One tryptophan gives this site its character: a broad, flat ring on a target helix, with prolines in the loops nearby. The target is a Toxin protein from Streptomyces, and the binder is a 74-residue bundle of three helices. The verdicts on binding below all derive from interfaces in predicted structures; nothing here is measured.

Target sequence: MPVDLTGTCLTLDDGHPAVRFTRTYDHPADRVWQFVTDPDELEQWFPFRAEMELRPGGTIRFSGPDVPEFTGRVLAIDPPRHLSFEWGGDELHFDLEAVAERRTRFTLTNVLGEANTAARNGAGWEVCLGALDAKARGERFEGSHTGPSASWKEYYAGYLDAGAPSGAPVPGLD
Starting binder sequence: KKSEDIFKFMSILGLDIFAKRIFDLFDKHGTINKKEKEELKKELDKIEKVYEKEGDKELLELFKELKKLLKKLK

Predicted complex (target, then binder):
Amino acid sequence: MPVDLTGTCLTLDDGHPAVRFTRTYDHPADRVWQFVTDPDELEQWFPFRAEMELRPGGTIRFSGPDVPEFTGRVLAIDPPRHLSFEWGGDELHFDLEAVAERRTRFTLTNVLGEANTAARNGAGWEVCLGALDAKARGERFEGSHTGPSASWKEYYAGYLDAGAPSGAPVPGLD
Amino acid sequence: KKSEDIFKFMSILGLDIFAKRIFDLFDKHGTINKKEKEELKKELDKIEKVYEKEGDKELLELFKELKKLLKKLK
Repeated sequence: MPVDLTGTCLTLDDGHPAVRFTRTYDHPADRVWQFVTDPDELEQWFPFRAEMELRPGGTIRFSGPDVPEFTGRVLAIDPPRHLSFEWGGDELHFDLEAVAERRTRFTLTNVLGEANTAARNGAGWEVCLGALDAKARGERFEGSHTGPSASWKEYYAGYLDAGAPSGAPVPGLD
Repeated sequence: KKSEDIFKFMSILGLDIFAKRIFDLFDKHGTINKKEKEELKKELDKIEKVYEKEGDKELLELFKELKKLLKKLK
């Protein structure tokens, strides 16, 4: 019953707790940049719709059908290589490295405002990045239809079993 | 269209962000204007509907506490 985890819980050099994921996609960096910055692309995999003013200090408006709107600010941006922004008391860092003309490494780092959210957020990103993986494959290979390989609940149990920091409330888990 | 699991993640994060906003308002100010209070109550009602099928006792207590705090804000 153990799931295969793709995220790493770590402490950054400045002491902040984080969860980090790395993916490699068969697309140029400019296309992967669109996956992670265009609101219509983001809506297919990211937990919120995000309308971004893509400039230093720009405002990002986050929304969803059943959640209150909230905002964050762009902390740093260097297209198509880096975007970091405030995210509900956390930070998100998107880093893109062209490893070939049509092959890009994407690293998502969630800098946690509270360490005890690591398992919760790790599981959430597994599901979200599973959707991004499927989206990226679908644009390159017809017939790609797989999303994440496990449910959020299964990933959460996996992160708990792996000893990820936990304790943050997860309402409706049962 | 988002999967149910991504929707659950979004909903959990949204509830957490909203609850922290209410607790912060109560802990730091204790006051909001009537328009802001009505908006927060409407948002709480929306979130509560998302979870009404879950039947989770901890969720029910959280919603009860948030409603109580909103009534205390002036």

The tryptophan is the target's Trp152. Around it lie the target's Val127, Cys128 and Arg120 on helices, and Pro47, Pro65, Pro68 and Pro171 in loops. The binder's helix 1 supplies most of the contacts, with helix 2 reaching Asp66 and Pro68. The starting design is the first reference, and a round's mutations carry forward only if the round is predicted to beat the reference.

The first round puts leucine in place of both Ile6 and Phe7 on the binder's helix 1, and lysine in place of Glu43 on its helix 2. Ile6 packs against the target's Val127 and Cys128, Phe7 against Pro65, and Glu43 against Pro68. Do these three mutations together push the binder's affinity up or down?

Prediction: Down. Leu6 keeps its contacts and adds the target's Trp45, but Leu7 and Lys43 only graze the prolines their predecessors cover. Leucine is smaller than phenylalanine and has no ring, which may cost contact at Pro65. The reference stays.

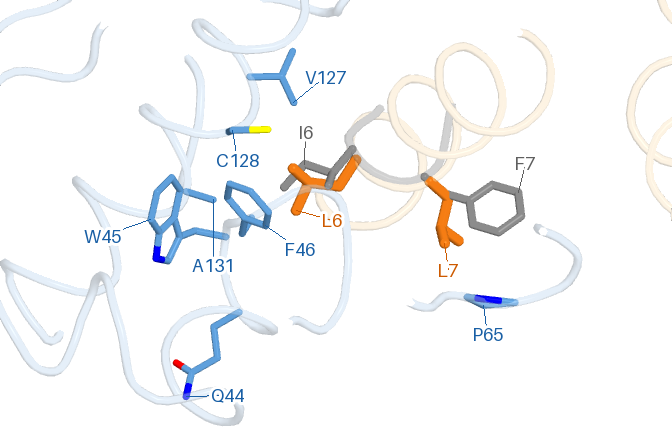
Leucine in place of the binder's Ile6 and Phe7, near the target's Trp45, Pro65, Val127 and Cys128, with old side chains gray, new ones orange and target residues blue. The close-ups each come from a single predicted structure, whose polar contacts are dashed; the discussion ignores those that don't recur across predictions.

Next come tyrosine in place of Phe9, alanine in place of Ile12 and histidine in place of Glu54. On helix 1, Phe9 fills a pocket formed by the target's Pro47, Asn121, Gly124, Trp125 and Cys128, while Ile12 meets Arg120, Trp152 and Pro171. Glu54, on helix 2, only brushes Gly172. Keep or toss, binding-wise?

Prediction: Toss; binding is expected to worsen greatly. The model no longer places the binder reliably, so no new contacts can be read. Tyrosine brings a polar hydroxyl into a largely greasy pocket and alanine removes bulk; either could contribute, and this round cannot separate them.

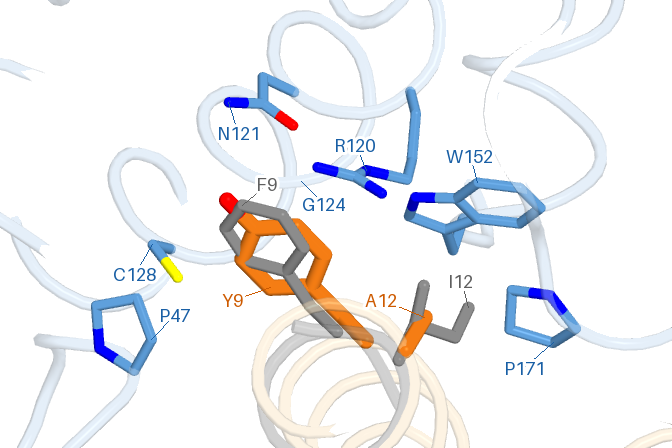
Tyrosine in place of the binder's Phe9 and alanine in place of Ile12, near the target's Pro47, Arg120, Asn121, Cys128, Trp152 and Pro171.

This round sets glycine in place of Asp5, at the start of helix 1, and tryptophan in place of Ile47 on helix 2. Asp5 packs on the target's Val127, Ser151 and Trp152 and hydrogen-bonds to the backbone of Trp152. Ile47 rests on Pro68. Do the two make a better or a worse binder?

Prediction: A worse binder. Trp47 gains ground, touching the target's Asp66, Val67 and Pro68 and bonding to the backbone of Asp66. Gly5, though, has no side chain to make the old hydrogen bond, and that loss probably outweighs the gain. The reference is unchanged.

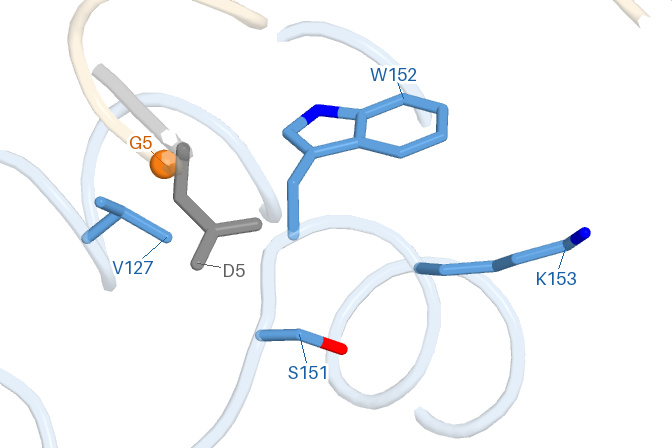
Glycine in place of the binder's Asp5, near the target's Val127, Ser151, Trp152 and Lys153.

Phe9 changes again, now to leucine, along with methionine in place of Leu13 and tyrosine in place of Glu54. Phe9 sits in the pocket already described; Leu13, one turn further along helix 1, packs on the target's Pro47, Phe48 and Trp87. Glu54 has only its light touch on Gly172. Does binding survive intact?

Prediction: No, it weakens severely. Again the binder has no dependable placement. Leucine is greasy but lacks the aromatic ring, so the pocket may need the ring itself, though the other two mutations could share the blame.

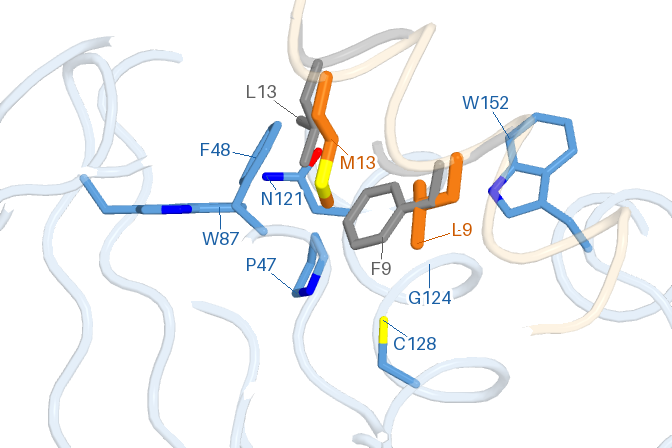
Leucine in place of the binder's Phe9 and methionine in place of Leu13, near the target's Pro47, Phe48, Trp87, Asn121, Gly124, Cys128 and Trp152.

Now isoleucine stands in place of Phe9, and arginine in place of Lys20. Phe9 has the same five target neighbors as before, and Lys20, further down helix 1, forms a salt bridge with the target's Glu114. True or false: this pair boosts the binder's affinity for the target?

Prediction: False; affinity is expected to fall a long way. The pose is lost once more. Arginine keeps the positive charge, so the smaller, ringless residue at position 9 is the likelier problem, although the pair is never split. The reference holds.

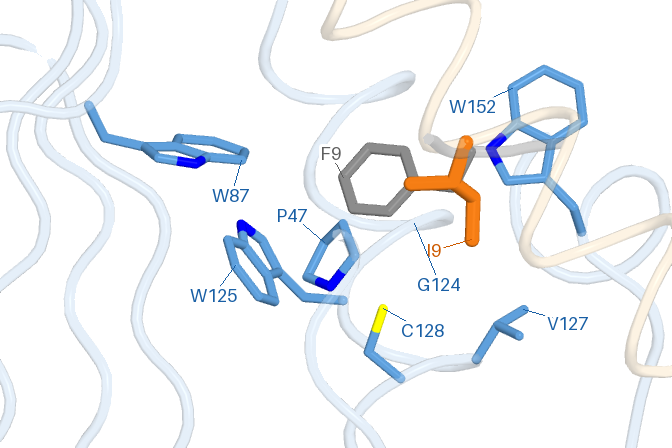
Isoleucine in place of the binder's Phe9, near the target's Pro47, Trp87, Gly124, Trp125, Val127, Cys128 and Trp152.

Here valine goes in place of Leu13 and glutamate in place of Asp56. Leu13 packs on the target's Pro47, Phe48 and Trp87; Asp56, in the loop before helix 3, hydrogen-bonds to the backbone of Gly172. Do these mutations reduce binding to the target?

Prediction: Yes, they reduce it. Val13 keeps Phe48 and Trp87 but loses Pro47, and Glu56 has no lasting contact. New touches by the binder's Lys8, Ile47 and Tyr51 do not compensate. Valine's smaller side chain plausibly falls short of Pro47.

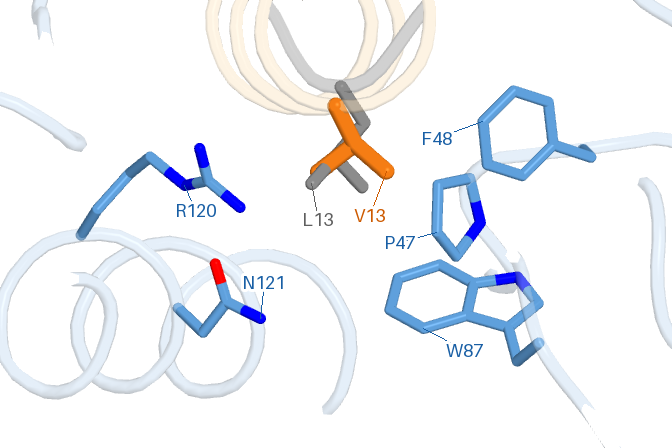
Valine in place of the binder's Leu13, near the target's Pro47, Phe48, Trp87, Arg120 and Asn121.

Alanine returns in place of Ile12, this time with glutamate in place of Asp24. Ile12 packs on the target's Arg120, Trp152 and Pro171. Asp24, near the end of helix 1, has no steady contact with the target. Which way do you expect affinity to move?

Prediction: Down, and far down. The model finds no reliable placement. Because the change at position 24 keeps its charge and lies off the interface, the bulk lost at position 12 is the more likely cause. The reference remains the starting design.

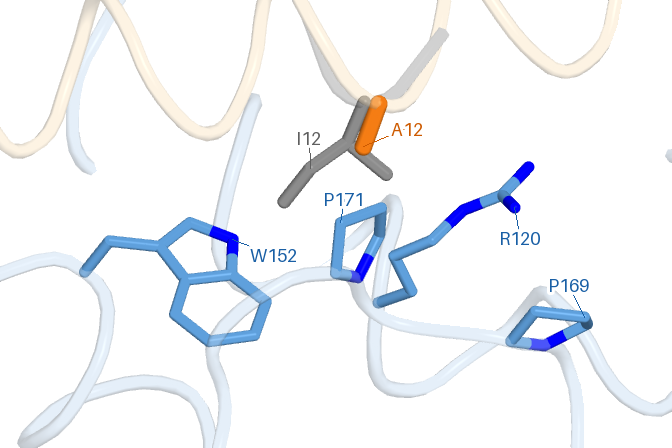
Alanine in place of the binder's Ile12, near the target's Arg120, Trp152, Pro169 and Pro171.

The next round is a pair of subtle swaps on helix 1: isoleucine in place of Leu15, which packs on the target's Pro171, and valine in place of Ile17, which packs on Phe70 and Gly88. Keep or toss?

Prediction: Keep; binding is expected to improve. Val17 holds both of its contacts, while Ile15 gives up Pro171 for a faint touch on Val67. Elsewhere the binder's Lys8 and Phe9 now reach Trp152, and Asp56 reaches Pro171. Fuller cover of that tryptophan may explain the gain, but the two mutations cannot be credited separately. Both carry forward into a new reference.

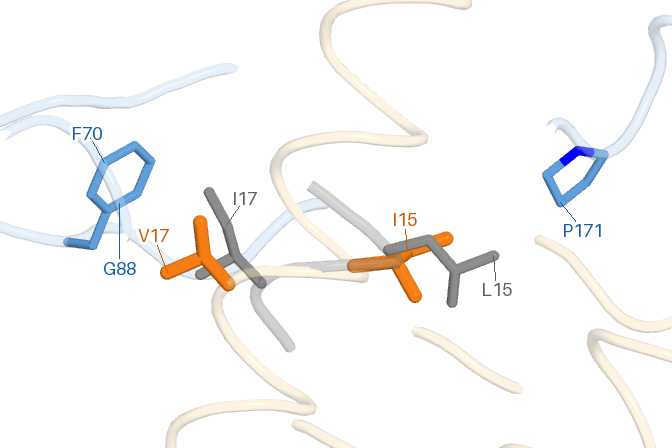
Valine in place of the binder's Ile17 and isoleucine in place of Leu15, near the target's Phe70, Gly88 and Pro171.

Against this reference, phenylalanine takes the place of both Lys8 and Lys20, and alanine the place of Glu58. Lys8 packs on the target's Trp152; Lys20 lightly touches Gly88 and Glu114; Glu58, at the start of helix 3, lightly touches Pro169. A better or a worse binder?

Prediction: A much worse binder. All three new residues make contact: Phe8 with Trp152 and Val170, Phe20 with Gly88 and Gly89, Ala58 with Pro169. But Phe9 loses Trp152, Val17 loses Gly88 and Phe18 loses Pro68. The added greasy contacts seem to come at the expense of existing ones. The reference stays.

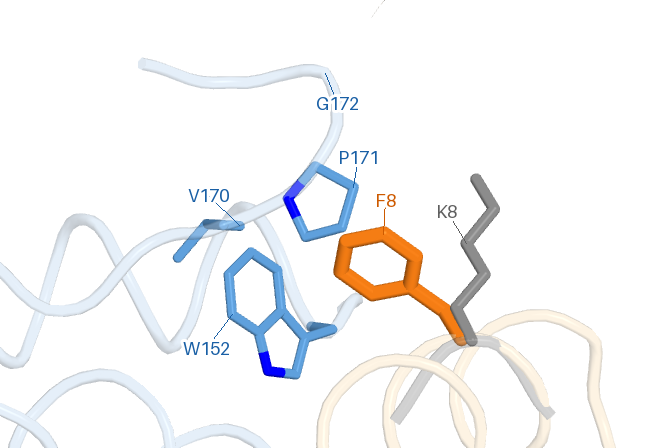
Phenylalanine in place of the binder's Lys8, near the target's Trp152, Val170, Pro171 and Gly172.

This round combines threonine in place of Lys2, alanine in place of Met10 and phenylalanine in place of Lys20. Lys2 packs on the target's Glu43 and hydrogen-bonds to the backbone of Phe46 and Pro47. Met10 spans Pro47, Phe48, Gly64, Pro65 and Val67. Lys20 has its light touches on Gly88 and Glu114. Does binding survive?

Prediction: No, it weakens greatly. The binder shifts on the target. Thr2 meets only Pro148, Ala10 retains just Pro47 and Phe48, and Phe20 packs on Gly88 and Gly89. Losing lysine's charge beside Glu43 and methionine's length are both plausible causes.

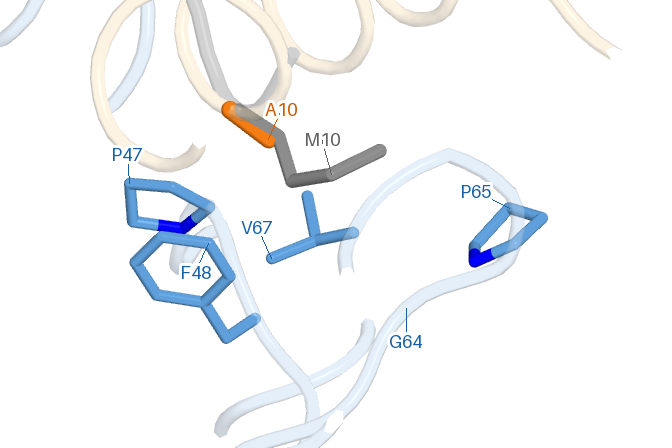
Alanine in place of the binder's Met10, near the target's Pro47, Phe48, Gly64, Pro65 and Val67.

Phenylalanine again replaces Lys20, now with glutamate in place of Leu66. Lys20 barely touches the target's Gly88 and Glu114, and Leu66, on helix 3, has no steady target contact. True or false: this would raise affinity?

Prediction: False; affinity is expected to drop sharply. No trustworthy pose emerges. Leu66 may help hold the helices together, in which case a charge there would hurt, but the contacts cannot confirm this. The reference is kept.

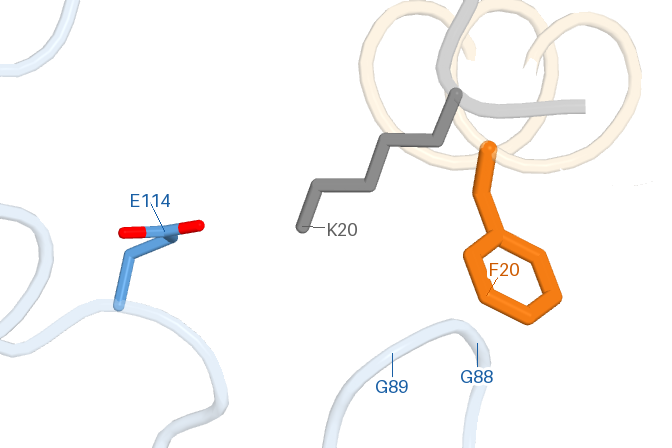
Phenylalanine in place of the binder's Lys20, near the target's Gly88, Gly89 and Glu114.

Three mutations now fall away from the interface: arginine in place of Phe23 on helix 1, aspartate in place of Asn33 in a loop, and lysine in place of Gly55 in another loop. None of the old residues has a steady target contact. Do they reduce binding?

Prediction: No, they increase it. The new residues don't touch the target either, and the one gain is Glu58 packing on Pro169. The contacts do not really explain the improvement; polar side chains may simply suit these positions better than the old residues. All three carry forward, giving a new reference.

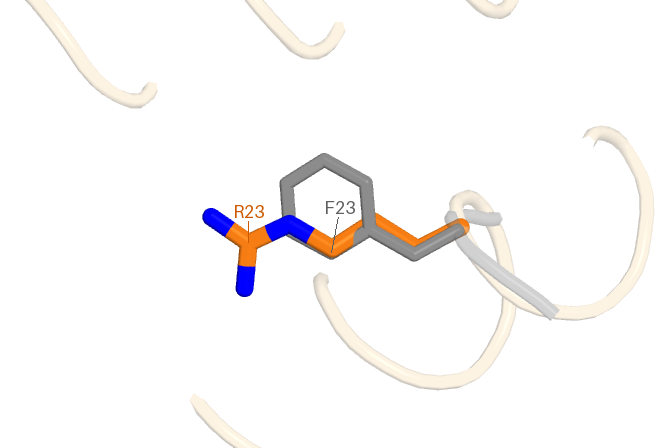
Arginine in place of the binder's Phe23, with no target residue close enough to be drawn.

Now alanine replaces Gly14, isoleucine replaces Glu54 and alanine replaces Glu58. Gly14, on helix 1, lightly touches the target's Phe48, Val67 and Pro68; Glu54 has no steady contact; Glu58 packs on Pro169. Up or down?

Prediction: Down. Ala14 packs on Phe48 and Val67, Ile54 finds Pro171, and Lys53 gains a salt bridge with Asp66. Yet Ala58 loses Pro169 and Phe7 loses Pro65. Even a small side chain at position 14 may crowd the helix against the target. The reference stands.

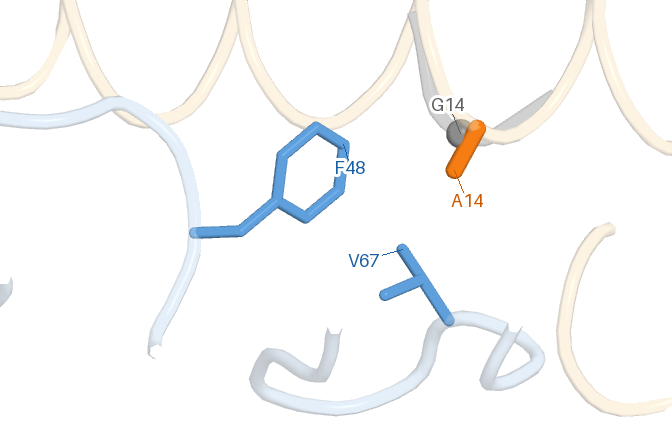
Alanine in place of the binder's Gly14, near the target's Phe48 and Val67.

The two lysine replacements return without a third partner: phenylalanine in place of Lys8, which packs on the target's Trp152, and in place of Lys20, which barely touches Gly88. Keep or toss?

Prediction: Toss; binding is expected to worsen. Phe8 covers Trp152, Val170 and Pro171, and Phe20 covers Gly88 and Gly89. Still, Phe9 loses Trp152, Phe18 loses Pro68 and Asp56 loses Pro171. As before, new aromatic contacts appear to displace old ones.

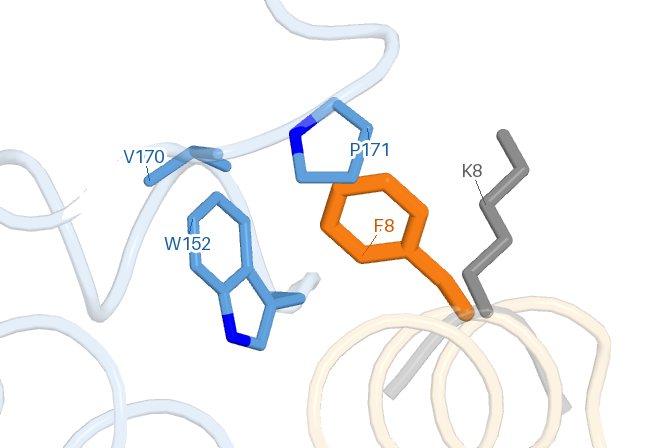
Phenylalanine in place of the binder's Lys8, near the target's Trp152, Val170 and Pro171.

Leucine now goes in place of Ile12, lysine in place of Asp45 and isoleucine in place of Glu54. Ile12 packs on the target's Trp152 and Pro171; the other two, both on helix 2, have no steady contact. Better or worse?

Prediction: Much worse. Leu12 keeps Pro171 but loses Trp152, and Lys8 and Phe9 lose that tryptophan too. Leucine is the same size as isoleucine but branches differently, so shape may matter here, though the helix 2 mutations could also contribute. The reference is retained.

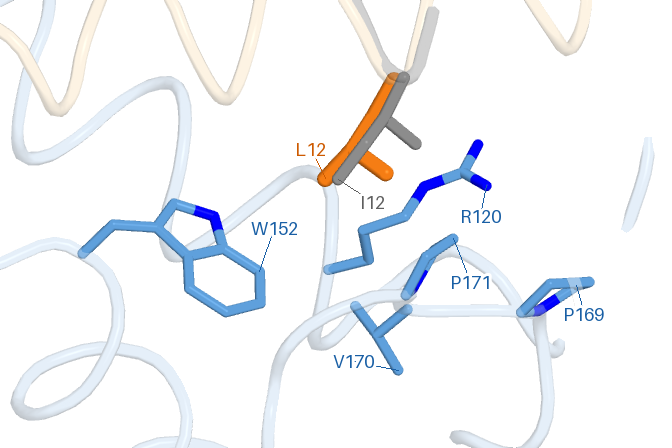
Leucine in place of the binder's Ile12, near the target's Arg120, Trp152, Pro169, Val170 and Pro171.

Aspartate takes the place of Glu43, isoleucine of Tyr51 and methionine of Leu60. Glu43 packs on the target's Pro68, Tyr51 grazes Pro65, Asp66 and Val67, and Leu60, on helix 3, has no steady target contact. Does binding come through intact?

Prediction: No, it weakens markedly. Asp43 still packs on Pro68, but Ile51 loses its touches, and both Phe9 and Ile12 come off Trp152. The direct contacts of the mutated residues change too little to explain so large a drop.

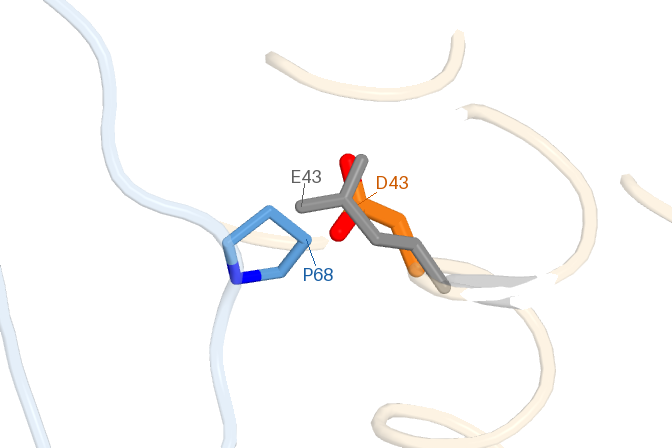
Aspartate in place of the binder's Glu43, near the target's Pro68.

Alanine replaces Met10 again, with leucine in place of Lys64. Met10 packs on the target's Pro47, Phe48, Gly64, Pro65 and Val67, while Lys64, on helix 3, has no steady target contact. True or false: affinity rises?

Prediction: False; it is expected to fall steeply. Ala10 reaches only Pro47 and Phe48, and Lys8, Phe9 and Ile12 all lose Trp152. Alanine is probably too short to cover the loop at residues 64 to 67. The reference stays put.

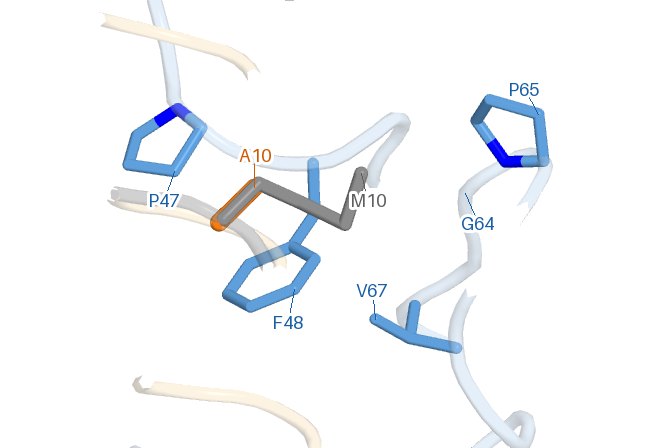
Alanine in place of the binder's Met10, near the target's Pro47, Phe48, Gly64, Pro65 and Val67.

This round brings tyrosine in place of Gly14, arginine in place of Lys20 and phenylalanine in place of Val50. Gly14 and Lys20 only brush the target, at Phe48, Val67 and Pro68 and at Gly88 respectively; Val50, on helix 2, packs on Asp66. Do these mutations reduce binding?

Prediction: Yes, by a wide margin. Each new residue gains contacts, including a salt bridge from Arg20 to the target's Asp90. But Met10 loses Gly64 and Val67, and Phe9 loses Trp152. Tyrosine's bulk where glycine sits is a likely source of strain, though not an isolated one.

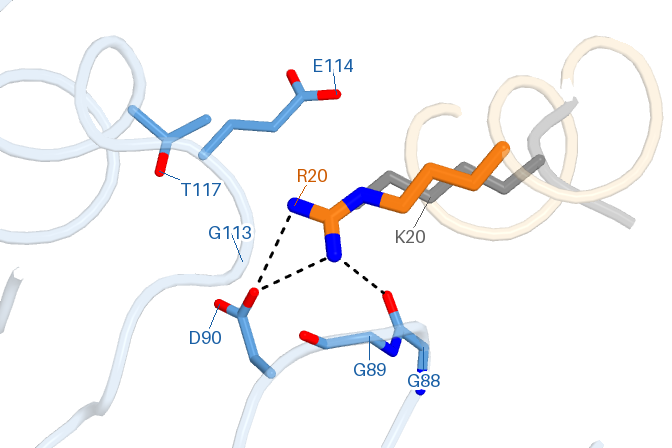
Arginine in place of the binder's Lys20, near the target's Gly88, Gly89, Asp90, Gly113, Glu114 and Thr117.

The reference left standing is the overall best, predicted to bind far better than the starting design. It carries isoleucine at 15, valine at 17, arginine at 23, aspartate at 33 and lysine at 55.

Final binder sequence: KKSEDIFKFMSILGIDVFAKRIRDLFDKHGTIDKKEKEELKKELDKIEKVYEKEKDKELLELFKELKKLLKKLK

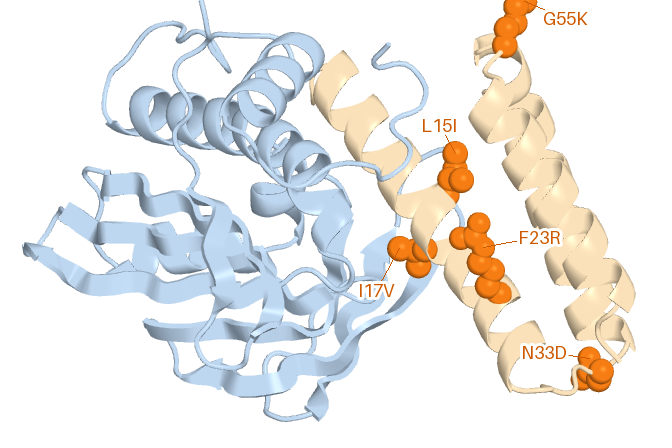
The whole final complex, target pale blue and binder pale orange, with the side chains that differ from the start shown as orange spheres.

What, then, does this target want from a binder? The predictions favor a greasy face on helix 1. Position 9 wants phenylalanine: tyrosine, leucine and isoleucine all come out far worse, though always with companions. Position 12 favors isoleucine, facing Trp152 and Pro171, over alanine or leucine. Position 10 favors a long, flexible methionine over alanine, and position 13 favors leucine over valine or methionine. Position 17 accepts valine.

Polar anchors matter at the edges. Asp5 and Asp56 bond to the target's backbone, Lys2 sits by its Glu43, and Asp16 pairs with its Arg120. Rounds that remove the first three do worse, though never alone; Asp16 is untested.

What should be avoided? The predictions warn against side chains at position 14, where glycine does best, and against phenylalanine at positions 8 and 20, even though it adds contacts there. More contact at one residue is no gain if Phe9, Met10 or Ile12 loses its place. Away from the interface, polar or charged residues at 23, 33 and 55 are favored as a group, for reasons the contacts leave open.